Designing a minibinder for a DUF883 protein

The target is a DUF883 domain-containing protein from a Candidatus Rokubacteria bacterium, and the sequence used here may be just one domain of it. The site is a largely helical stretch near its C-terminus, with a greasy middle and positive charges toward both ends.

Target sequence: MDSERARTMESAREAAARAADEAQSRVTRLSDRARDMARDVAHDADARVERLTGRPVESWTAALREYVRDNPLQAVAITVGLGYLIGKLTRR

Starting binder, a 64-residue minibinder with three helices: SISDEEMEGIYNPLKLLLELFPEPDIQEKLISALEIIAKKQSPEDQERFEEMIEKLKELIKEMQ

Modelled complex:
Amino acid sequence: MDSERARTMESAREAAARAADEAQSRVTRLSDRARDMARDVAHDADARVERLTGRPVESWTAALREYVRDNPLQAVAITVGLGYLIGKLTRR
Amino acid sequence: SISDEEMEGIYNPLKLLLELFPEPDIQEKLISALEIIAKKQSPEDQERFEEMIEKLKELIKEMQ
Repeated sequence: MDSERARTMESAREAAARAADEAQSRVTRLSDRARDMARDVAHDADARVERLTGRPVESWTAALREYVRDNPLQAVAITVGLGYLIGKLTRR
Repeated sequence: SISDEEMEGIYNPLKLLLELFPEPDIQEKLISALEIIAKKQSPEDQERFEEMIEKLKELIKEMQ
């Protein structure tokens, strides 16, 4: 009797830990993707401004435009995902 | 299913995205990507996504 209850509670605890780990992993992947995108935009912006004007600030809009042109599905997926989260938080 | 607030939350940033990139080639690519995402939704949500896409297409026509 005690062994069966202990195994059931241990199994439930392991399932909760797994779910928490999956949630942490999803947050980490989103943070990494956001960091990589910011790095790519900044790097591409630097190269383009240096080529055209020598000023790094104004080229990030061109870099973002080229990213969206080359990656429309990812751009939309990010926008939809963020919009969904914003709407969910605003629901209250 | 997706609530009205969540749909509005999706629509407004998409509207801004299209306004930020008025180039027709980019807007066509964005709309095509949206249609792909809509087809992946549950049947319950797909109709709502398609209505949103039609509103965005009308927005594009007004910009031209």

The structures are computed rather than measured, so every effect on binding is a prediction. Each round makes substitutions in the incumbent, the best design so far, and is judged against it.

Round 1. What do E6I and I10F do to the binder's first helix? E6 rests against target Y84 and K88, and I10 against target V80, G83 and Y84. Prediction: the modelled interface deteriorates. The variant has no reliable pose, so its contacts are unknown. Phenylalanine may be too bulky for this spot, or the glutamate may be missed beside the target's lysine.

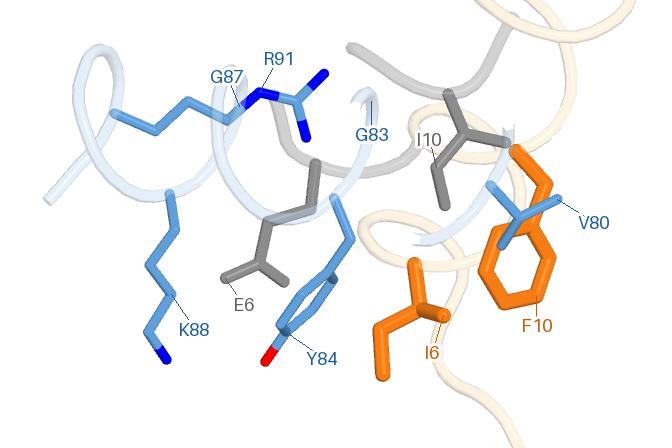
E6I and I10F near target V80, G83, Y84 and K88, with old side chains gray, new ones orange and target residues blue. The close-ups each come from a single predicted structure, whose polar contacts are dashed; the text goes by what most predictions agree on, which may be fewer bonds.

Round 2. How do I10H, K29M and I37V fare together? I10 covers target V80, G83 and Y84. On helix 2, K29 meets target R69 and P72, and I37 meets target L73, V76 and A77. Prediction: a large loss, with no trustworthy placement of the binder. A polar histidine and a shorter valine could each weaken hydrophobic packing, though neither is tested alone.

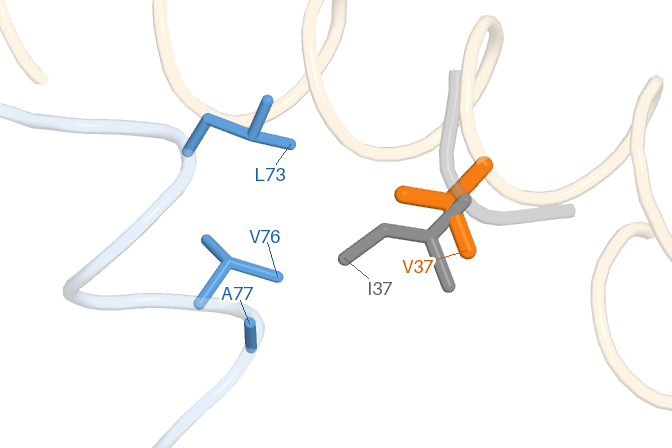
I37V beside target L73, V76 and A77, with the variant laid onto the earlier pose.

Round 3. What comes of E23W, A33K and L34W? E23 forms a salt bridge with target R65, A33 nestles against target P72, L73 and V76, and L34 also touches V76. Prediction: the modelled interface deteriorates sharply. No dependable pose emerges. Plausibly, the set both removes a charge pair and crowds a close fit between helices.

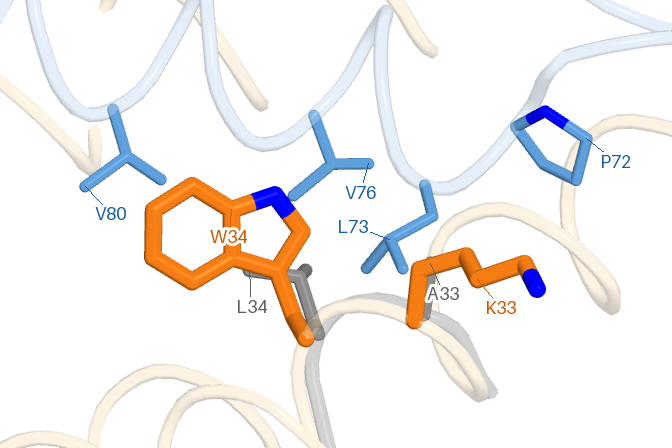
A33K and L34W near target P72, L73 and V76, with the variant laid onto the earlier pose.

Round 4. What happens with D25W alone? The binder's D25 makes a salt bridge with target R69. Prediction: predicted affinity falls. W25 lies against R69, while the binder's I26 loses touch with that arginine. An aromatic ring can pair well with arginine, but here it apparently fails to make up for the negative charge.

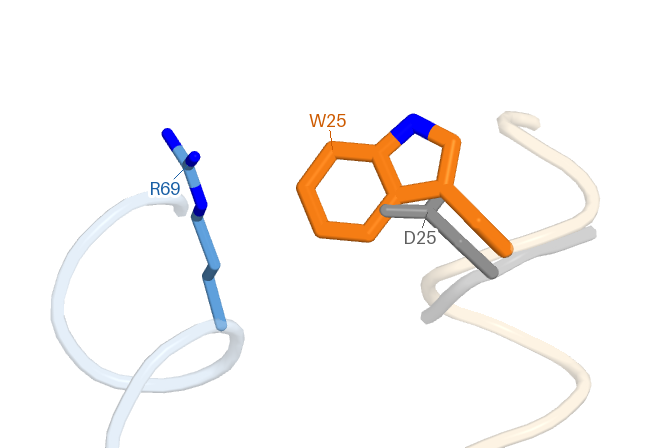
D25W beside target R69.

Round 5. How does P13Q affect helix 1? P13 only grazes target T79 and G83. Prediction: the modelled interface improves, and this variant becomes the incumbent. Q13 settles against target G83 and I86. Proline cannot donate a backbone hydrogen bond, so replacing it probably steadies the helix, which may matter more than the added reach.

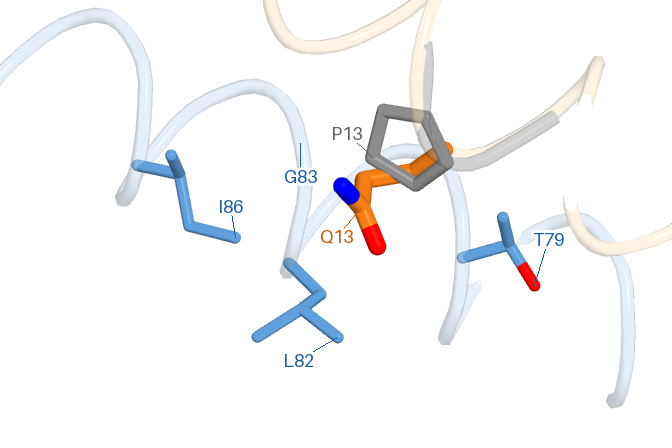
P13Q near target T79, L82, G83 and I86, with the old binder laid onto the new pose.

Round 6. What is the effect of E5S, Q27H and Q46R? E5 leans on target R91, while Q27 and Q46 have no lasting contact with the target. Prediction: predicted affinity rises, and all three are carried forward. S5 hydrogen-bonds to the backbone of target G87, while H27 and R46 stay clear of the interface. A small hydroxyl side chain suits a close approach to glycine, but the gain belongs to the set as a whole.

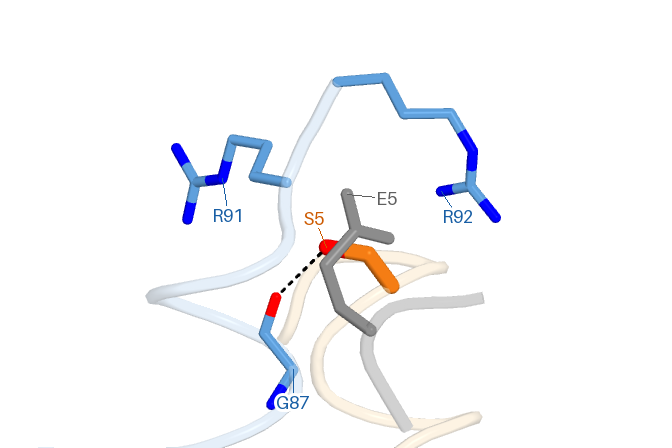
E5S near target G87, R91 and R92.

Round 7. Where do E6L, F21M and A33T lead? E6 touches target Y84 and, in this incumbent, forms a salt bridge with target K88. F21 sits on target L64, R65 and V68, and A33 on target P72, L73 and V76. Prediction: the predicted effect is strongly negative, and the pose is too uncertain to read. Losing the charge pair could contribute, as could squeezing a branched threonine into alanine's space.

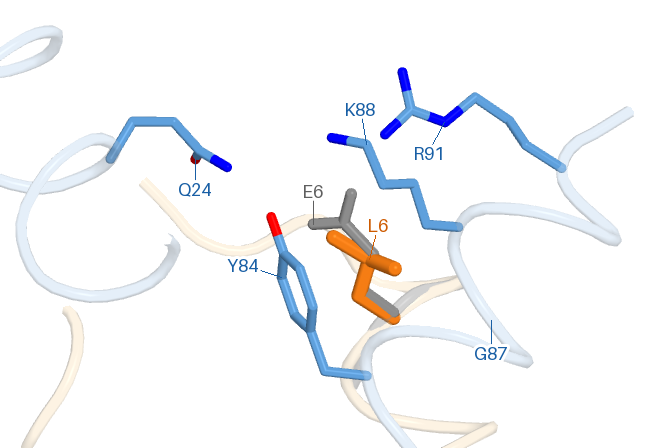
E6L near target Y84, G87, K88 and R91, with the variant laid onto the earlier pose.

Round 8. Do K29R and L34V matter on helix 2? K29 lies along target R69 and P72, and L34 touches target V76. Prediction: predicted affinity holds about level, so the incumbent stays. R29 keeps both contacts and adds a hydrogen bond to the backbone of R69. V34 still reaches V76, and the binder's I36 now meets target L73. These conservative swaps seem to preserve the fit.

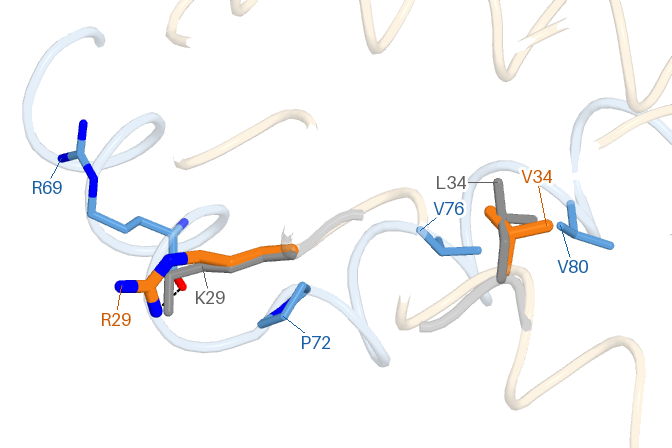
K29R and L34V near target R69, P72 and V76.

Round 9. What if K29R comes with K15A and E47K? K29 contacts target R69 and P72, whereas K15 and E47 have no regular target partner. Prediction: no clear gain or loss. R29 again bonds to the backbone of R69. A15 and K47 remain off the interface, which probably explains why changing their charge does so little.

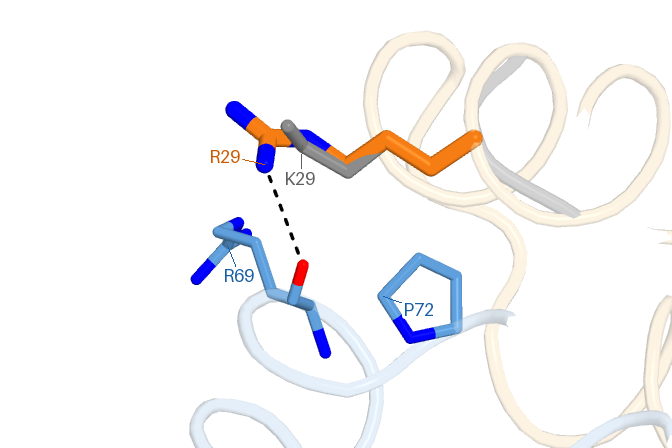
K29R beside target R69 and P72, with the old binder laid onto the new pose.

Round 10. How do K29R, L34V and E47K combine? K29 rests on target R69 and P72, L34 rests on target V76, and E47 is outside the interface. Prediction: the predicted effect is neutral. R29 makes its backbone bond, V34 keeps V76, and K47 finds no partner. The binder's I36 picks up target L73 while its F49 leaves target V80, perhaps an even trade.

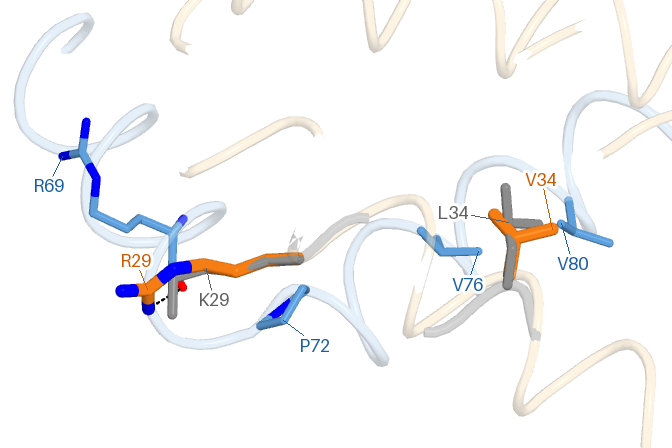
K29R and L34V with target R69, P72, V76 and V80.

Round 11. What follows from E6K, L17V and F21Y? E6 touches target Y84 and pairs with target K88, L17 meets target T79, and F21 covers target L64, R65 and V68. Prediction: a predicted loss. K6 hydrogen-bonds to Y84 and still lies against K88, but without the salt bridge. V17 keeps T79, Y21 loses L64, and the binder's I2 gains Y84. Like charges side by side and thinner coverage of L64 are both plausible costs.

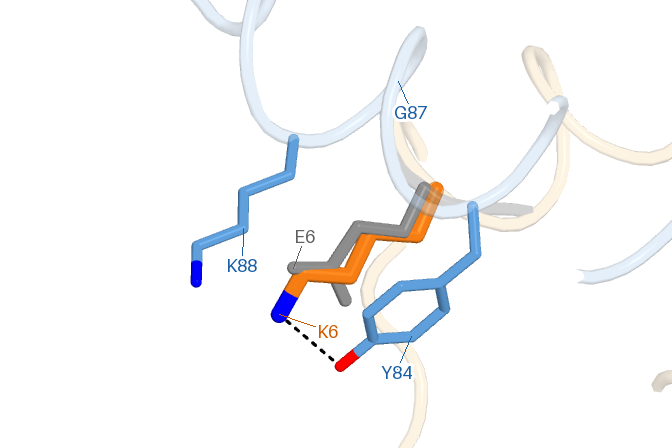
E6K near target Y84, G87 and K88, with the old binder laid onto the new pose.

Round 12. What do Q13S, L34V and K39A change? Q13 contacts target G83 and I86, L34 contacts target V76, and K39 has no steady partner on the target. Prediction: the modelled interface is about as good as before. S13 only brushes the target, V34 keeps V76, and A39 stays away. The binder's I36 gains target L73, while its I10 and F49 lose target G83 and V80, respectively. That serine is tolerated suggests round 5 owed more to removing proline than to glutamine's contacts.

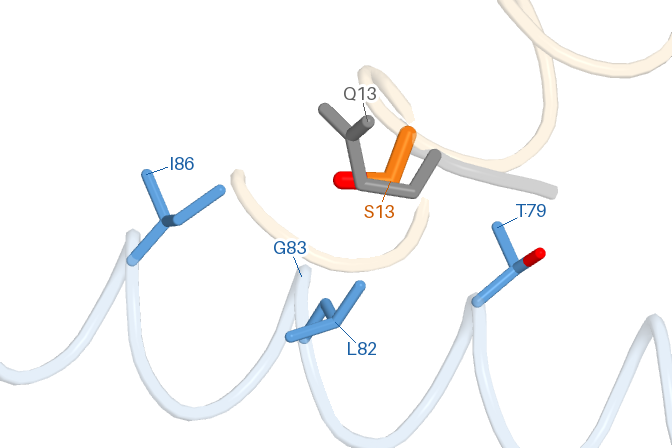
Q13S near target T79, L82, G83 and I86.

Round 13. How do K29R and E47K perform as a pair? K29 sits against target R69 and P72, and E47 has no steady target contact. Prediction: predicted affinity barely moves, and the round 6 design remains the incumbent. K47 stays uninvolved, and R29 once more bonds to the backbone of R69. That bond may bring little because water can satisfy an exposed backbone just as well.

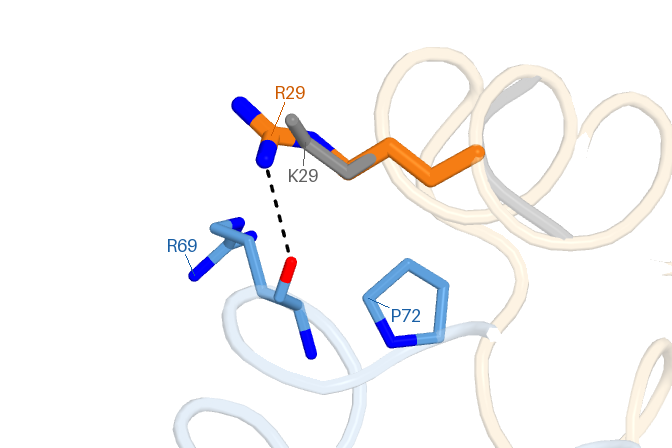
K29R with target R69 and P72, the old binder laid onto the new pose.

Round 14. What do L20T and F21L do where helix 1 runs into a loop? L20 has no consistent target contact, and F21 lies on target L64, R65 and V68. Prediction: a predicted gain, and both substitutions join the incumbent. T20 reaches target W60, and L21 keeps all three of phenylalanine's partners. The binder's I26 gains target V68 and its I36 gains target L73, although its L30 leaves target P72. Smaller side chains may let this end sit more snugly, but their separate effects are unknown.

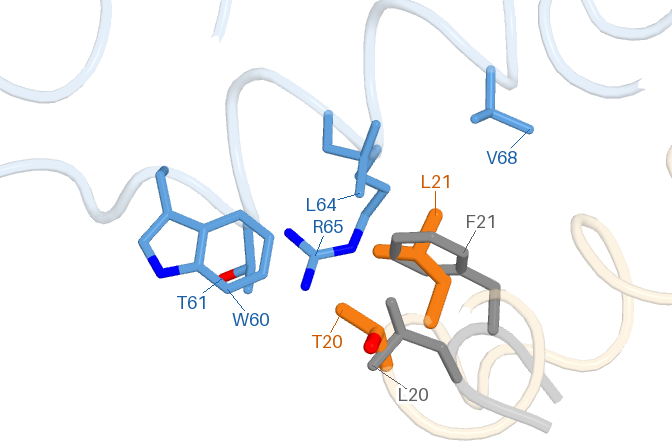
L20T and F21L near target W60, L64, R65 and V68.

Round 15. What results from I26K and K29D? I26 fits against target R65, V68 and R69, and K29 against target R69 and P72. Prediction: predicted affinity falls steeply. K26 retains only R69, and D29 only P72. The binder's T20 gains a backbone hydrogen bond to R65 but leaves target W60, its L21 leaves target L64, and its E23 no longer nestles against R65. A lysine between two arginines, replacing a hydrophobic contact, is a likely cause, though D29 may share the blame.

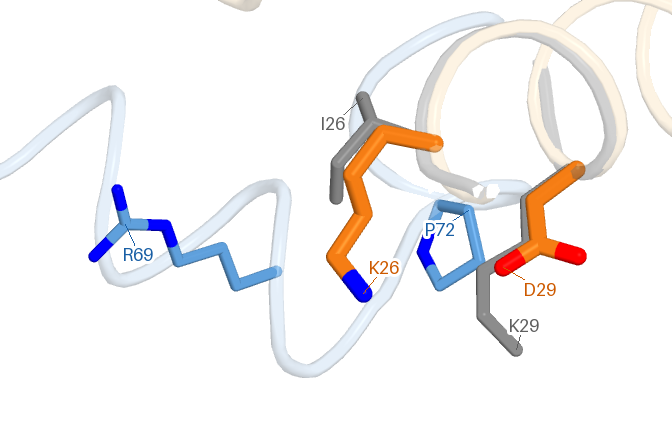
I26K and K29D beside target R69 and P72, with the old binder laid onto the new pose.

Round 16. How does the binder respond to E6K, L14Y and I37M? E6 touches target Y84 and K88, L14 touches target T79 and V80, and I37 touches target L73, V76 and A77. Prediction: a large predicted loss. K6 hydrogen-bonds to Y84 and remains beside K88. Y14 shifts to V76 and T79, and M37 to V76 and V80. The binder's Q13 gains target L82, but its L30 and L34 both lose V76 and its K29 loses target P72. The bulkier tyrosine and longer methionine may pry helix 2 away, with charge repulsion at position 6 adding to the cost.

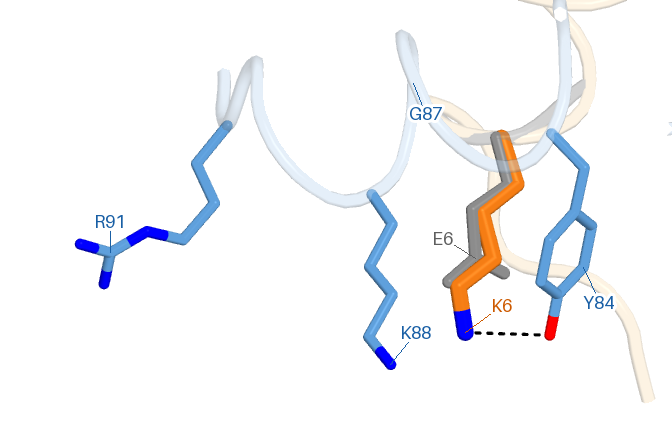
E6K near target Y84, G87, K88 and R91.

The best design overall comes from round 14 and carries E5S, P13Q, L20T, F21L, Q27H and Q46R. Its modelled interface is confidently placed and much improved over the start.

Final sequence: SISDSEMEGIYNQLKLLLETLPEPDIHEKLISALEIIAKKQSPEDRERFEEMIEKLKELIKEMQ

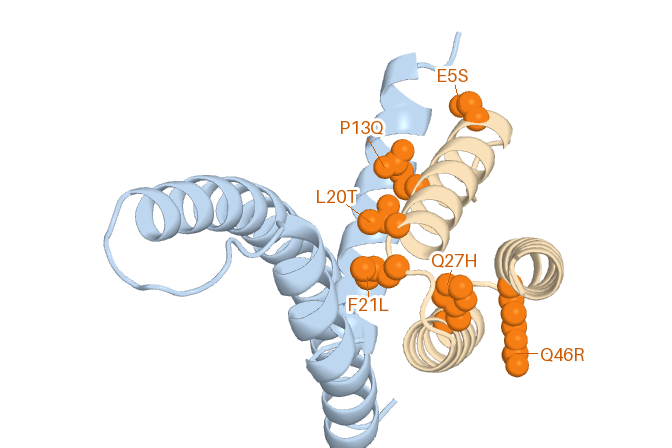
The final complex, with the target pale blue, the binder pale orange and side chains that differ from the start as orange spheres.

So what does this target want? The predictions favor an aliphatic binder face, with I10, L14, L17, L21, I26, L30, L34 and I37 covering the target from L64 to Y84, and a small A33 against target P72, L73 and V76. Around that face they favor acidic residues near the target's positive charges: E6 by K88, E23 by R65 and D25 by R69. Helix 1 does better without proline at position 13, and the small polar S5 and T20 each arrive in a favorable set. Arginine at 29 and valine at 34 are tolerated without clear benefit.

The predictions argue against trading D25 for tryptophan, placing lysine at binder positions 6 or 26, and adding bulk at 10, 14, 33 or 34. Only the first of these is tested alone, so the rest are inferences from combined substitutions.